Mutating a minibinder against Ni/Fe hydrogenase

The target was Ni/Fe hydrogenase from Alphaproteobacteria.

Target sequence: MRLVVFAWGNESRGDDGIGPLLLRALENAGWDEAELIEDFQLQIEHALDLRGADLALFLDAGRDTPAPFFFREIFPRGGMTHTSHALAPESVLDVFRQIEQAAPPPSFLLCVRGTSFGLGEGLSPQGAARLDQARAFLGRLGEARRPDAWRDAARAL

Starting binder sequence: MSEGAREFIRVDEAFHRAFFEWRARGGRDPEEAAEALRLYLEALRLYAELARSARRRGEEGSREFRYLQLLFEDTPSLRFS

This is the structural model for those sequences.
């Protein structure tokens, strides 16, 4: 079983740092065997990091997402822009499908609701609390790192 | 310029030529569409490999990679599926 976890965001912009901070929390929580990939933005080449993966997880923060977070399975979605960067996770899956001519591994998105995204800001109090809730949820996901278990977890939210 | 970069440029140029010729002839010939798609997918794969390599070497900001990135961002989006 090979697990790949992506997180993106800018830690210098308040709650936009939640994804990267969650990724580091996973490293400290014994997700050492998972491949952990951090960047400022999702990019075309992240599709190549899915090669050989059996399960994928994408960690993000957003303004227009349910609080404290949502967690759901995601699928390839066409119609991506011409940009080589700032892709949605579903677009990364679509790039994989195009390059590999095969379905990507089962993939899930956890998106934490952020409140403040200003340059030079740390986490908002709400963002920090929601990060902790997401971290606890990820601890439960870590107990059974299989697509069927994660589908059950997503349905139970 | 690296050999991979030269290959990407060559394929991207061939894609542009095939794509715009297909469009100029009405965009209805399935064999021309298939060739343009093949070249698009090849360019996409080559770009992804070059971008991953640049990231691993810390060369995302290099003049060469920035040029390749601009070329790829100028490539028409194809929705053949």
């Amino acid at each position: 079983m090979r697990l790949v976890v992506f997180a993106w965001g800018n830690e210098s912009r308040g709650d936009d740092g939640i994804g990267p901070l969650l990724l580091r929390a996973l490293e400290n929580a014994g997700w050492d065997e998972a491949e952990l990939i951090e960047d400022f933005q999702l990019q075309i080449e992240h599709a190549l990091d899915l090669r050989g993966a059996d399960l994928a997880l994408f960690l993000d923060a957003g303004r227009d997402t349910p609080a404290p977070f949502f967690f759901r399975e995601i699928f390839p979605r066409g119609g991506m822009t011409h940009t080589s960067h700032a892709l949605a996770p579903e677009s990364v899956l679509d790039v994989f499908r195009q390059i590999e001519q095969a379905a990507p591994p089962p993939s899930f998105l956890l998106c934490v609701r952020g409140t403040s995204f200003g340059l030079g800001e740390g986490l908002s109090p709400q963002g920090a609390a929601r990060l902790d809730q997401a971290r606890a949820f990820l601890g439960r996901l870590g107990e059974a790192r299989r697509p069927d278990a994660w589908r059950d977890a997503a349905r139970a939210l | 310029m690296s050999e991979g970069a030269r290959e990407f440029i060559r394929v991207d140029e061939a894609f542009h030529r095939a794509f715009f010729e297909w469009r100029a002839r009405g965009g209805r010939d399935p064999e021309e569409a298939a060739e343009a798609l093949r070249l698009y997918l090849e360019a996409l794969r080559l770009y992804a490999e070059l971008a991953r390599s640049a990231r691993r070497r810390g060369e995302e900001g290099s003049r060469e990679f920035r040029y390749l990135q601009l070329l790829f961002e100028d490539t028409p989006s194809l929705r053949f599926s």

Every structure and binding effect described here was computed, and none was measured.

1. Our model suggested that L44K severely hindered recognition of the target. In the starting design, which served as the first template, L44 on binder helix 2 nestled against target I44, V95, Q98 and I99. With lysine there, the binder could not be placed reliably, probably because a charged group is costly to bury among mostly nonpolar side chains. The template kept its leucine.

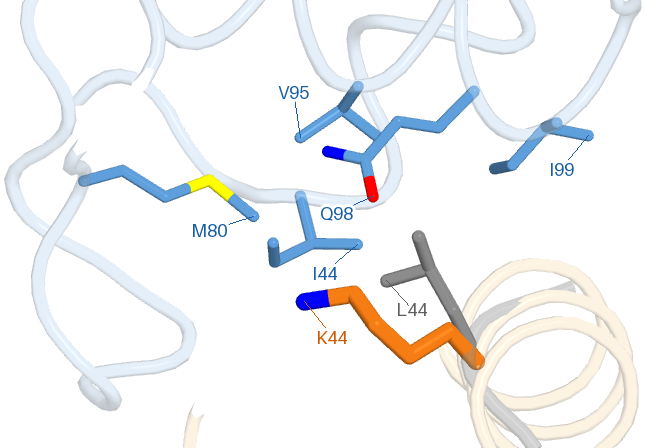
L44K overlaid on the template's pose near target I44, V95, Q98 and I99, with the old side chain gray, the new one orange and target residues blue. Here and below, any dashes link polar atoms that lie close in one sampled model; the discussion ignores those that don't recur across predictions.

2. Status of P76M+R79K: predicted affinity stayed near that of the template. On binder helix 3, P76 had only grazed target H82, whereas the longer methionine reached target I44, T83 and S84. Binder K79 lost the arginine's contact with target G79, and binder R55 switched its salt bridging from target D49 to D39 and E45. Gains and losses may have cancelled, and the template stood.

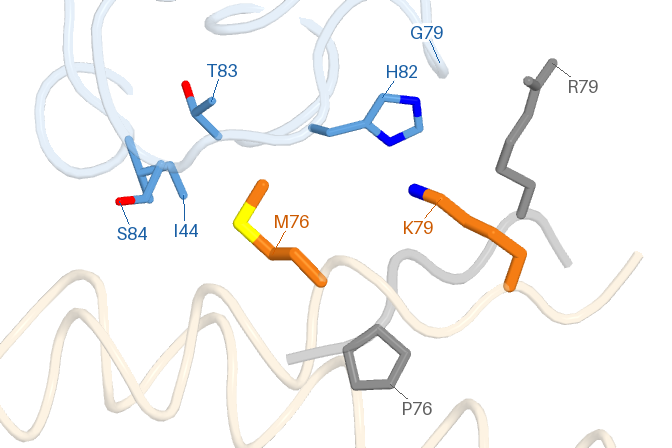
P76M+R79K beside target I44, G79, H82, T83 and S84.

3. The computed verdict on P30S+Q69R was essentially unchanged binding. Binder position 30 made no lasting contact in either form, while R69 gave up the glutamine's hydrogen bond to target S84. That bond therefore appeared dispensable. Neither mutation was carried forward.

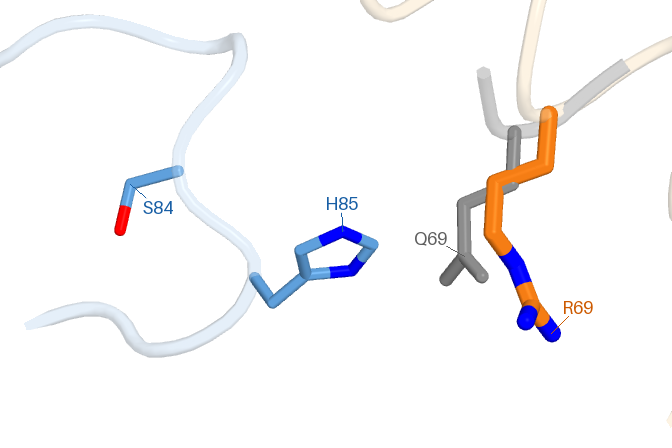
Q69R with target S84 and H85.

4. The L41F mutant's affinity for the target was estimated to be lower than the template's. Leucine and phenylalanine at this helix 2 position both rested against target Q98, so the contacts did not explain the decline. The mutant was set aside.

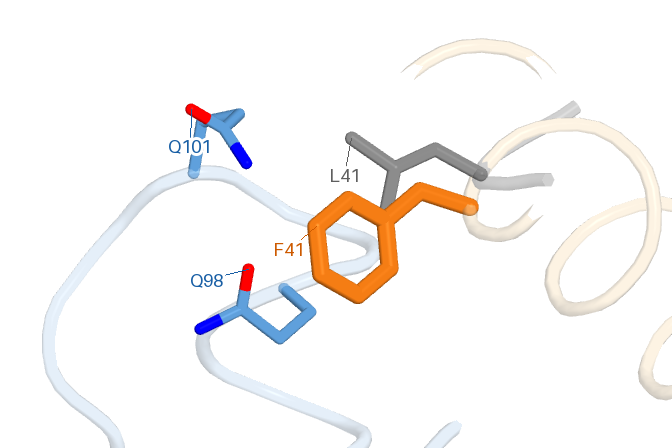
L41F next to target Q98 and Q101.

5. Our model suggested that L37E+L41I+F80Y greatly enhanced recognition of the target. Binder F80 had lacked a stable partner, but Y80 lay against target G78, G79 and H82 and hydrogen-bonded to D94, as tyrosine's added hydroxyl allows. Binder E37 and I41 only brushed the region around target Q98. Elsewhere, binder R55 gained salt bridges to target D39 and E45, while binder R52 lost its bridge to target D49. No single mutation could be credited, and all three entered the new template.

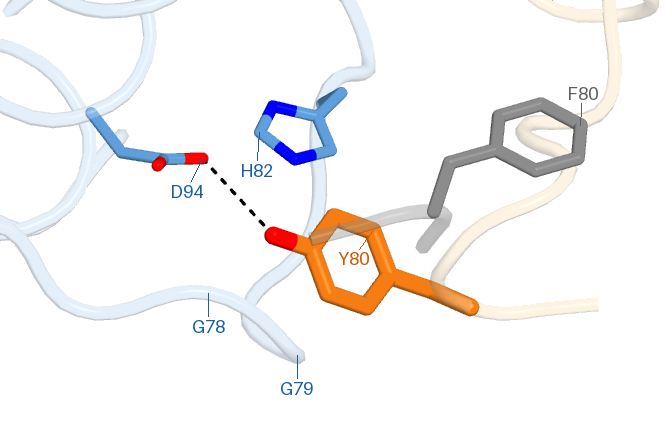
F80Y near target G78, G79, H82 and D94, with the earlier binder overlaid on the mutant's pose.

6. Status of R45V+E49L+Y80E: predicted affinity diminished versus the template. Binder V45 still met target I99, and binder L49 still met target L48, but the salt bridge from binder E49 to target R51 was gone. Binder E80 lost the tyrosine's packing and its hydrogen bond to target D94. Removing a charge pair or bringing an acid near that aspartate could have hurt, though the effects were not separable. The template was retained.

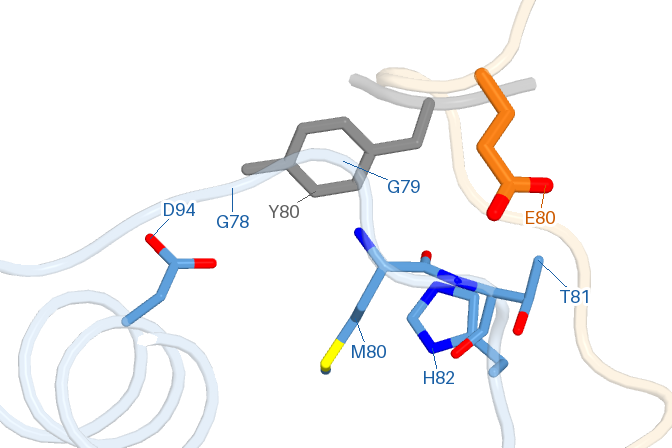
Y80E among target G78, G79, M80, T81, H82 and D94.

7. The verdict on E37F was sharply reduced binding in the model. Either side chain at this binder position only skimmed target Q98, yet contacts shifted farther along helix 2. Binder Y47 left target I44, and binder R55 lost its salt bridges to target D39 and E45, although binder R52 regained target D49. A peripheral residue may thus have influenced how the whole helix sat. E37 stayed.

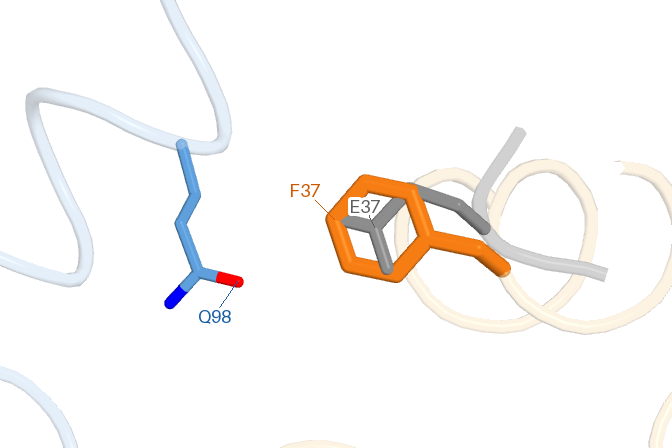
E37F beside target Q98.

8. The I41L+F72M+R79K mutant's affinity was estimated to be close to the template's. Binder L41 leaned more fully on target Q98 than isoleucine had. Binder M72 made only glancing contact with target I44, where the phenylalanine had packed, and binder K79 held no lasting contact. Binder E73 also lost its hydrogen bond to target S84. The combination was not adopted.

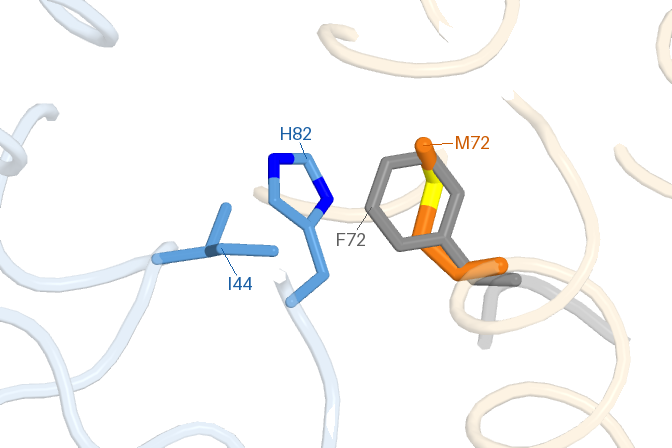
F72M with target I44 and H82.

9. Our model suggested that F72M alone enhanced recognition of the target. The methionine again touched target I44 more lightly than the ring had, and binder R55 gained a hydrogen bond to target H46. The local contacts offered no clear reason for the benefit. Comparison with the previous mutant implied that I41L, R79K or the pair had masked it. F72M joined the template.

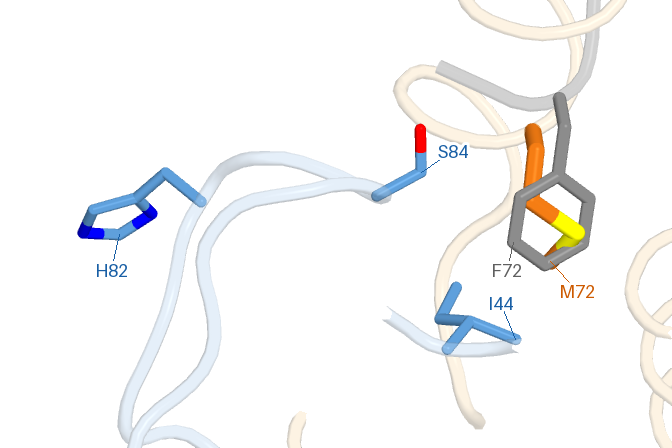
F72M near target I44, H82 and S84.

10. Status of A48G+E73F+R79E: predicted affinity fell far below the template's. Binder A48 had sat against target L48, binder E73 against target T83 and S84, and binder R79 near the like-charged target R97. The mutant had no dependable bound arrangement. Glycine may have loosened helix 2, or phenylalanine may have suited the polar target loop poorly, outweighing any relief of charge repulsion. None of these mutations was kept.

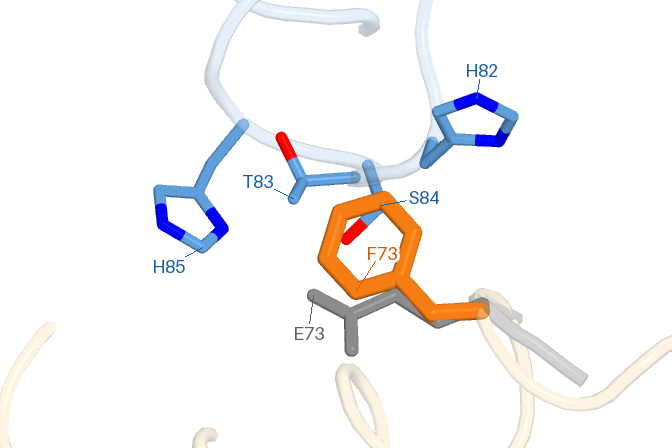
E73F overlaid on the template's pose beside target H82, T83, S84 and H85.

11. The modelled verdict on Y80A was little change in binding. Binder Y80 had lain against target G78, G79 and D94 and hydrogen-bonded to the aspartate, whereas alanine met only G79. The tyrosine's contacts thus seemed to matter less than their appearance suggested, a caution against assigning the fifth mutant's gain to them. The template kept Y80.

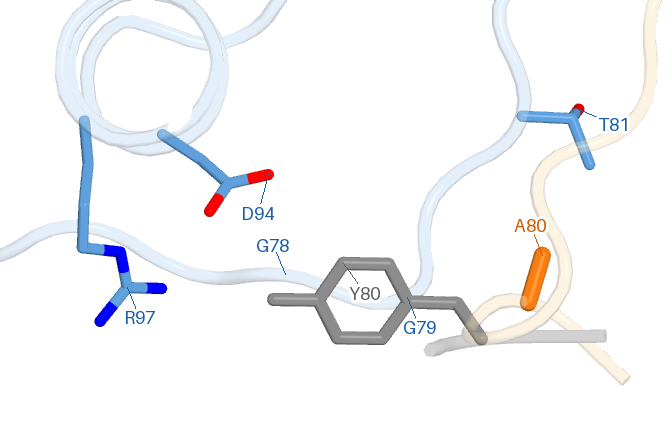
Y80A with target G78, G79, T81, D94 and R97.

12. The E49D+S77H mutant's affinity was estimated to be lower than the template's. Binder E49 had packed against target L48 and formed a salt bridge with target R51. Aspartate, with the same charge but one methylene fewer, scarcely reached either. Binder position 77 grazed target Q98 before and after, and binder Y80 lost its hydrogen bond to target D94. The shorter acid was a plausible but unproven cause, and both mutations were dropped.

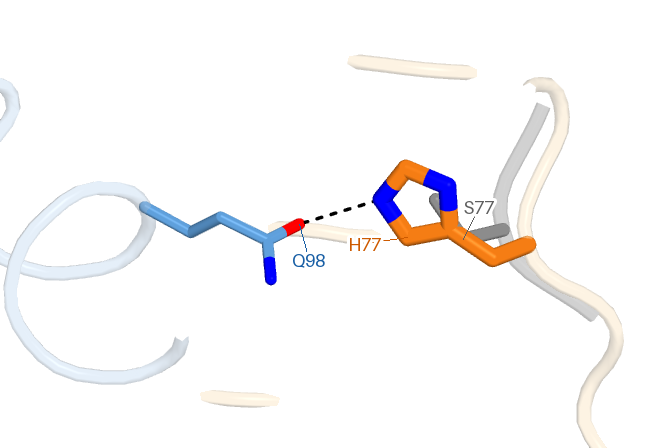
S77H next to target Q98.

13. Our model suggested that L44V strongly hindered recognition of the target. Binder L44 had spanned target I44, V95, Q98 and I99, but valine reached only I99. Taken with L44K, this implied that the site needed both nonpolar character and enough length to fill it. Leucine remained in the template.

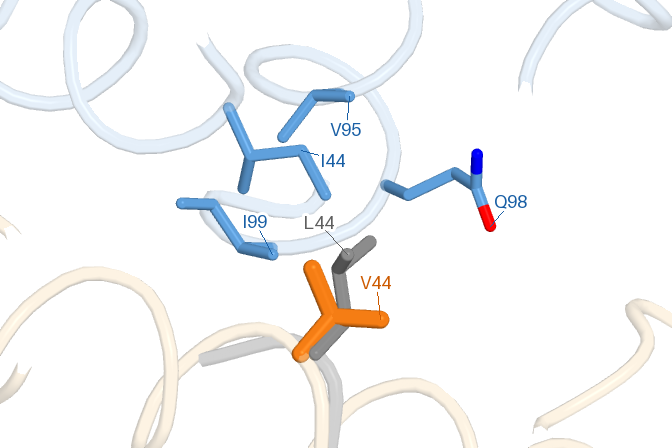
L44V among target I44, V95, Q98 and I99.

14. Status of Y47T+E49W+R55L: predicted affinity greatly diminished versus the template. Binder Y47 had covered target I44 and S84, binder E49 had paired with target R51, and binder R55 had engaged target D39, E45 and H46. No trustworthy placement emerged for the mutant. Stripping an aromatic contact and complementary charges from helix 2 together was probably too much, and the template was left alone.

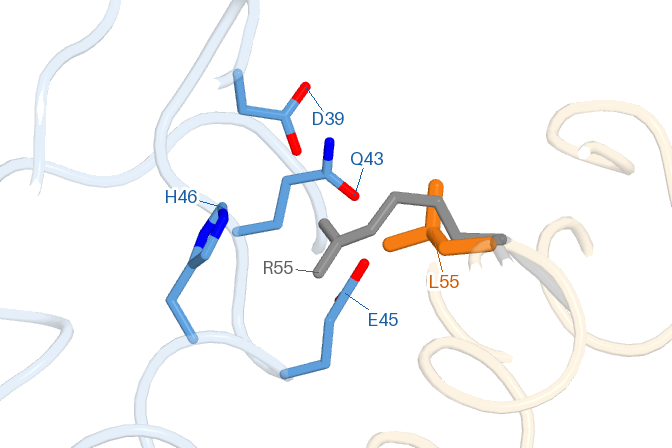
R55L overlaid on the template's pose near target D39, Q43, E45 and H46.

15. The verdict on I41R+E73L+Y80L was reduced binding, as computed. Binder R41 made fuller contact with target Q98 and Q101. However, binder L73 met target H82 in place of T83 and S84, binder L80 had no stable partner, and binder R55 lost its hydrogen bond to target H46. Since Y80A had been tolerated, losing the tyrosine's contacts seemed an insufficient explanation. The mutant was not carried forward.

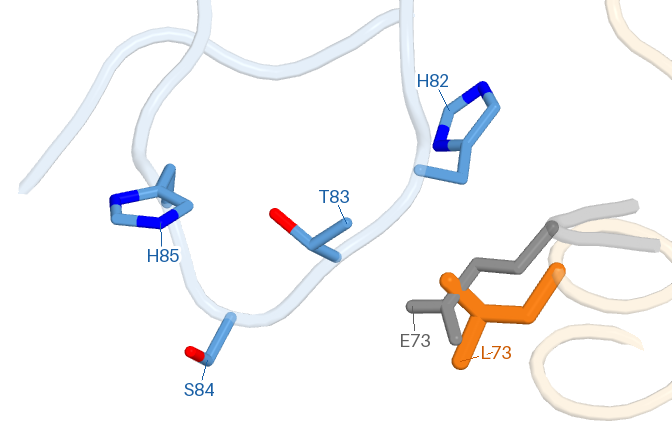
E73L beside target H82, T83, S84 and H85.

16. The Y47R mutant's affinity was estimated to be far lower than the template's. Binder Y47 had rested on target I44 and S84, and with arginine the model found no convincing bound position. A flexible, charged side chain was probably a poor substitute for a broad ring against the target's isoleucine. Y47 was retained.

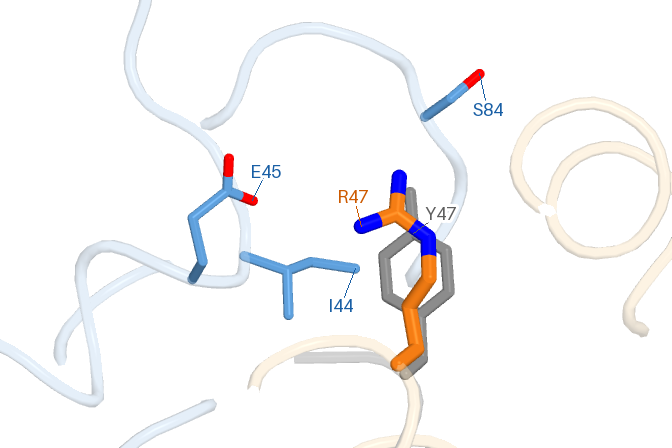
Y47R with target I44, E45 and S84.

17. Our model suggested that A51H+Q69Y severely hindered recognition of the target. Binder H51 kept the alanine's contact with target E45 and added Q43. Binder Y69 packed against and hydrogen-bonded to target H85, which the glutamine had only brushed. These added contacts did not account for the loss, although the bulkier side chains may have strained the fit. The template stood.

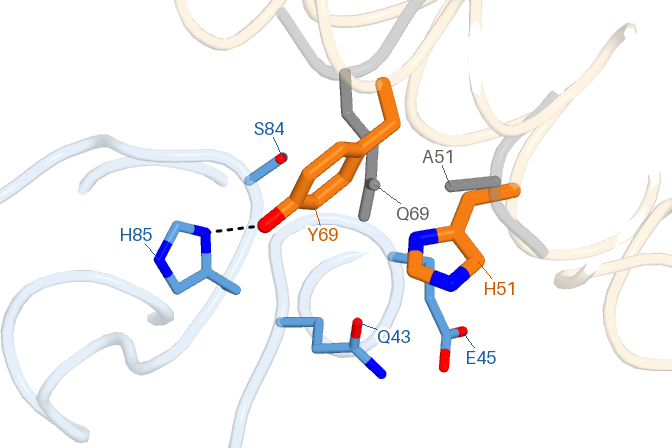
A51H+Q69Y near target Q43, E45, S84 and H85.

18. Status of H16N+P76M: predicted affinity improved over the template. Position 16, on binder helix 1, had no lasting target contact in either form. Binder P76 had none either, but M76 settled against target I44 and S84, and binder Y80 gained a hydrogen bond to target Q98. Extra nonpolar packing was an appealing explanation, but P76M was never tried alone and had given no net gain alongside R79K on the first template. Both H16N and P76M were carried forward.

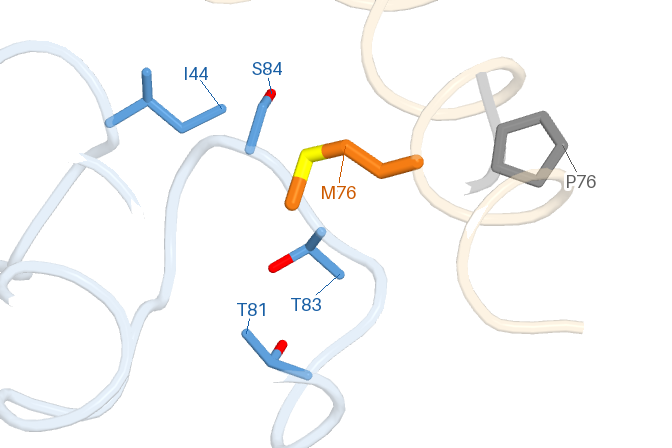
P76M with target I44, T81, T83 and S84.

19. The computed verdict on Y47N+E49L was greatly reduced binding. Binder N47 hardly reached target I44, where the tyrosine had packed. Binder L49 could not form the salt bridge to target R51 and only skimmed target L48. Both losses echoed earlier mutants at these positions, and either may have contributed. The template was unchanged.

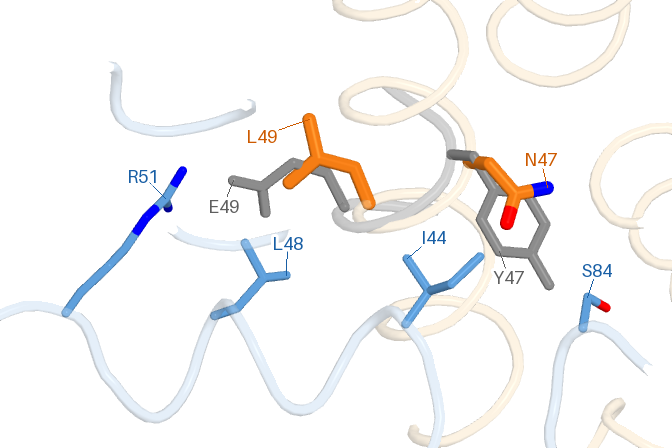
Y47N+E49L beside target I44, L48, R51 and S84.

The best design overall carried H16N+L37E+L41I+F72M+P76M+F80Y. It was predicted to bind far better than the starting design, and its interface was modelled with confidence.

Final binder sequence: MSEGAREFIRVDEAFNRAFFEWRARGGRDPEEAAEAERLYIEALRLYAELARSARRRGEEGSREFRYLQLLMEDTMSLRYS

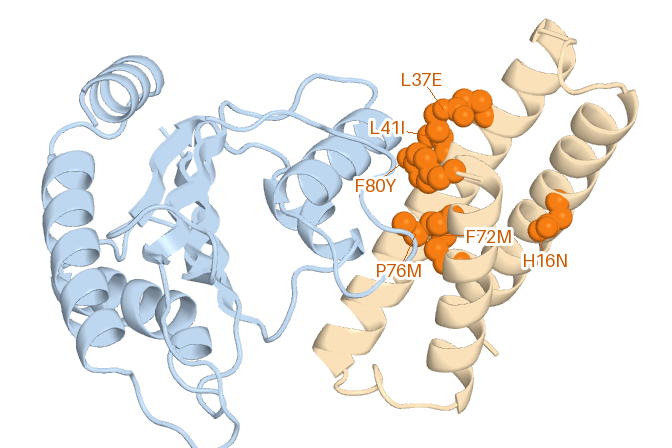
The whole final complex, with the target pale blue, the binder pale orange and the side chains that differ from the start shown as orange spheres.

The predictions favored a binder whose helix 2 covered the target's nonpolar surface around I44, V95 and I99. The clearest requirements were leucine at binder position 44 and tyrosine at 47, since every mutant with a charged or shorter residue at either fared much worse. Around that core, they favored complementary charges with sufficient reach, namely binder E49 facing target R51 and binder R55 facing target D39 and E45. Alanine at binder positions 48 and 51 also seemed preferable, as did binder E73 beside target S84 and H85, although the evidence for these charges and alanines came only from combined mutations.

On binder helix 3, the predictions preferred methionine to phenylalanine at 72, and the best design also laid M76 against target I44 and S84. Binder position 80 accepted either tyrosine or alanine. The changes to avoid were phenylalanine at binder positions 37 or 41, bulky rings at 51 and 69 together, and mutations that thinned the nonpolar core at 44 and 47 or broke the salt bridge to target R51.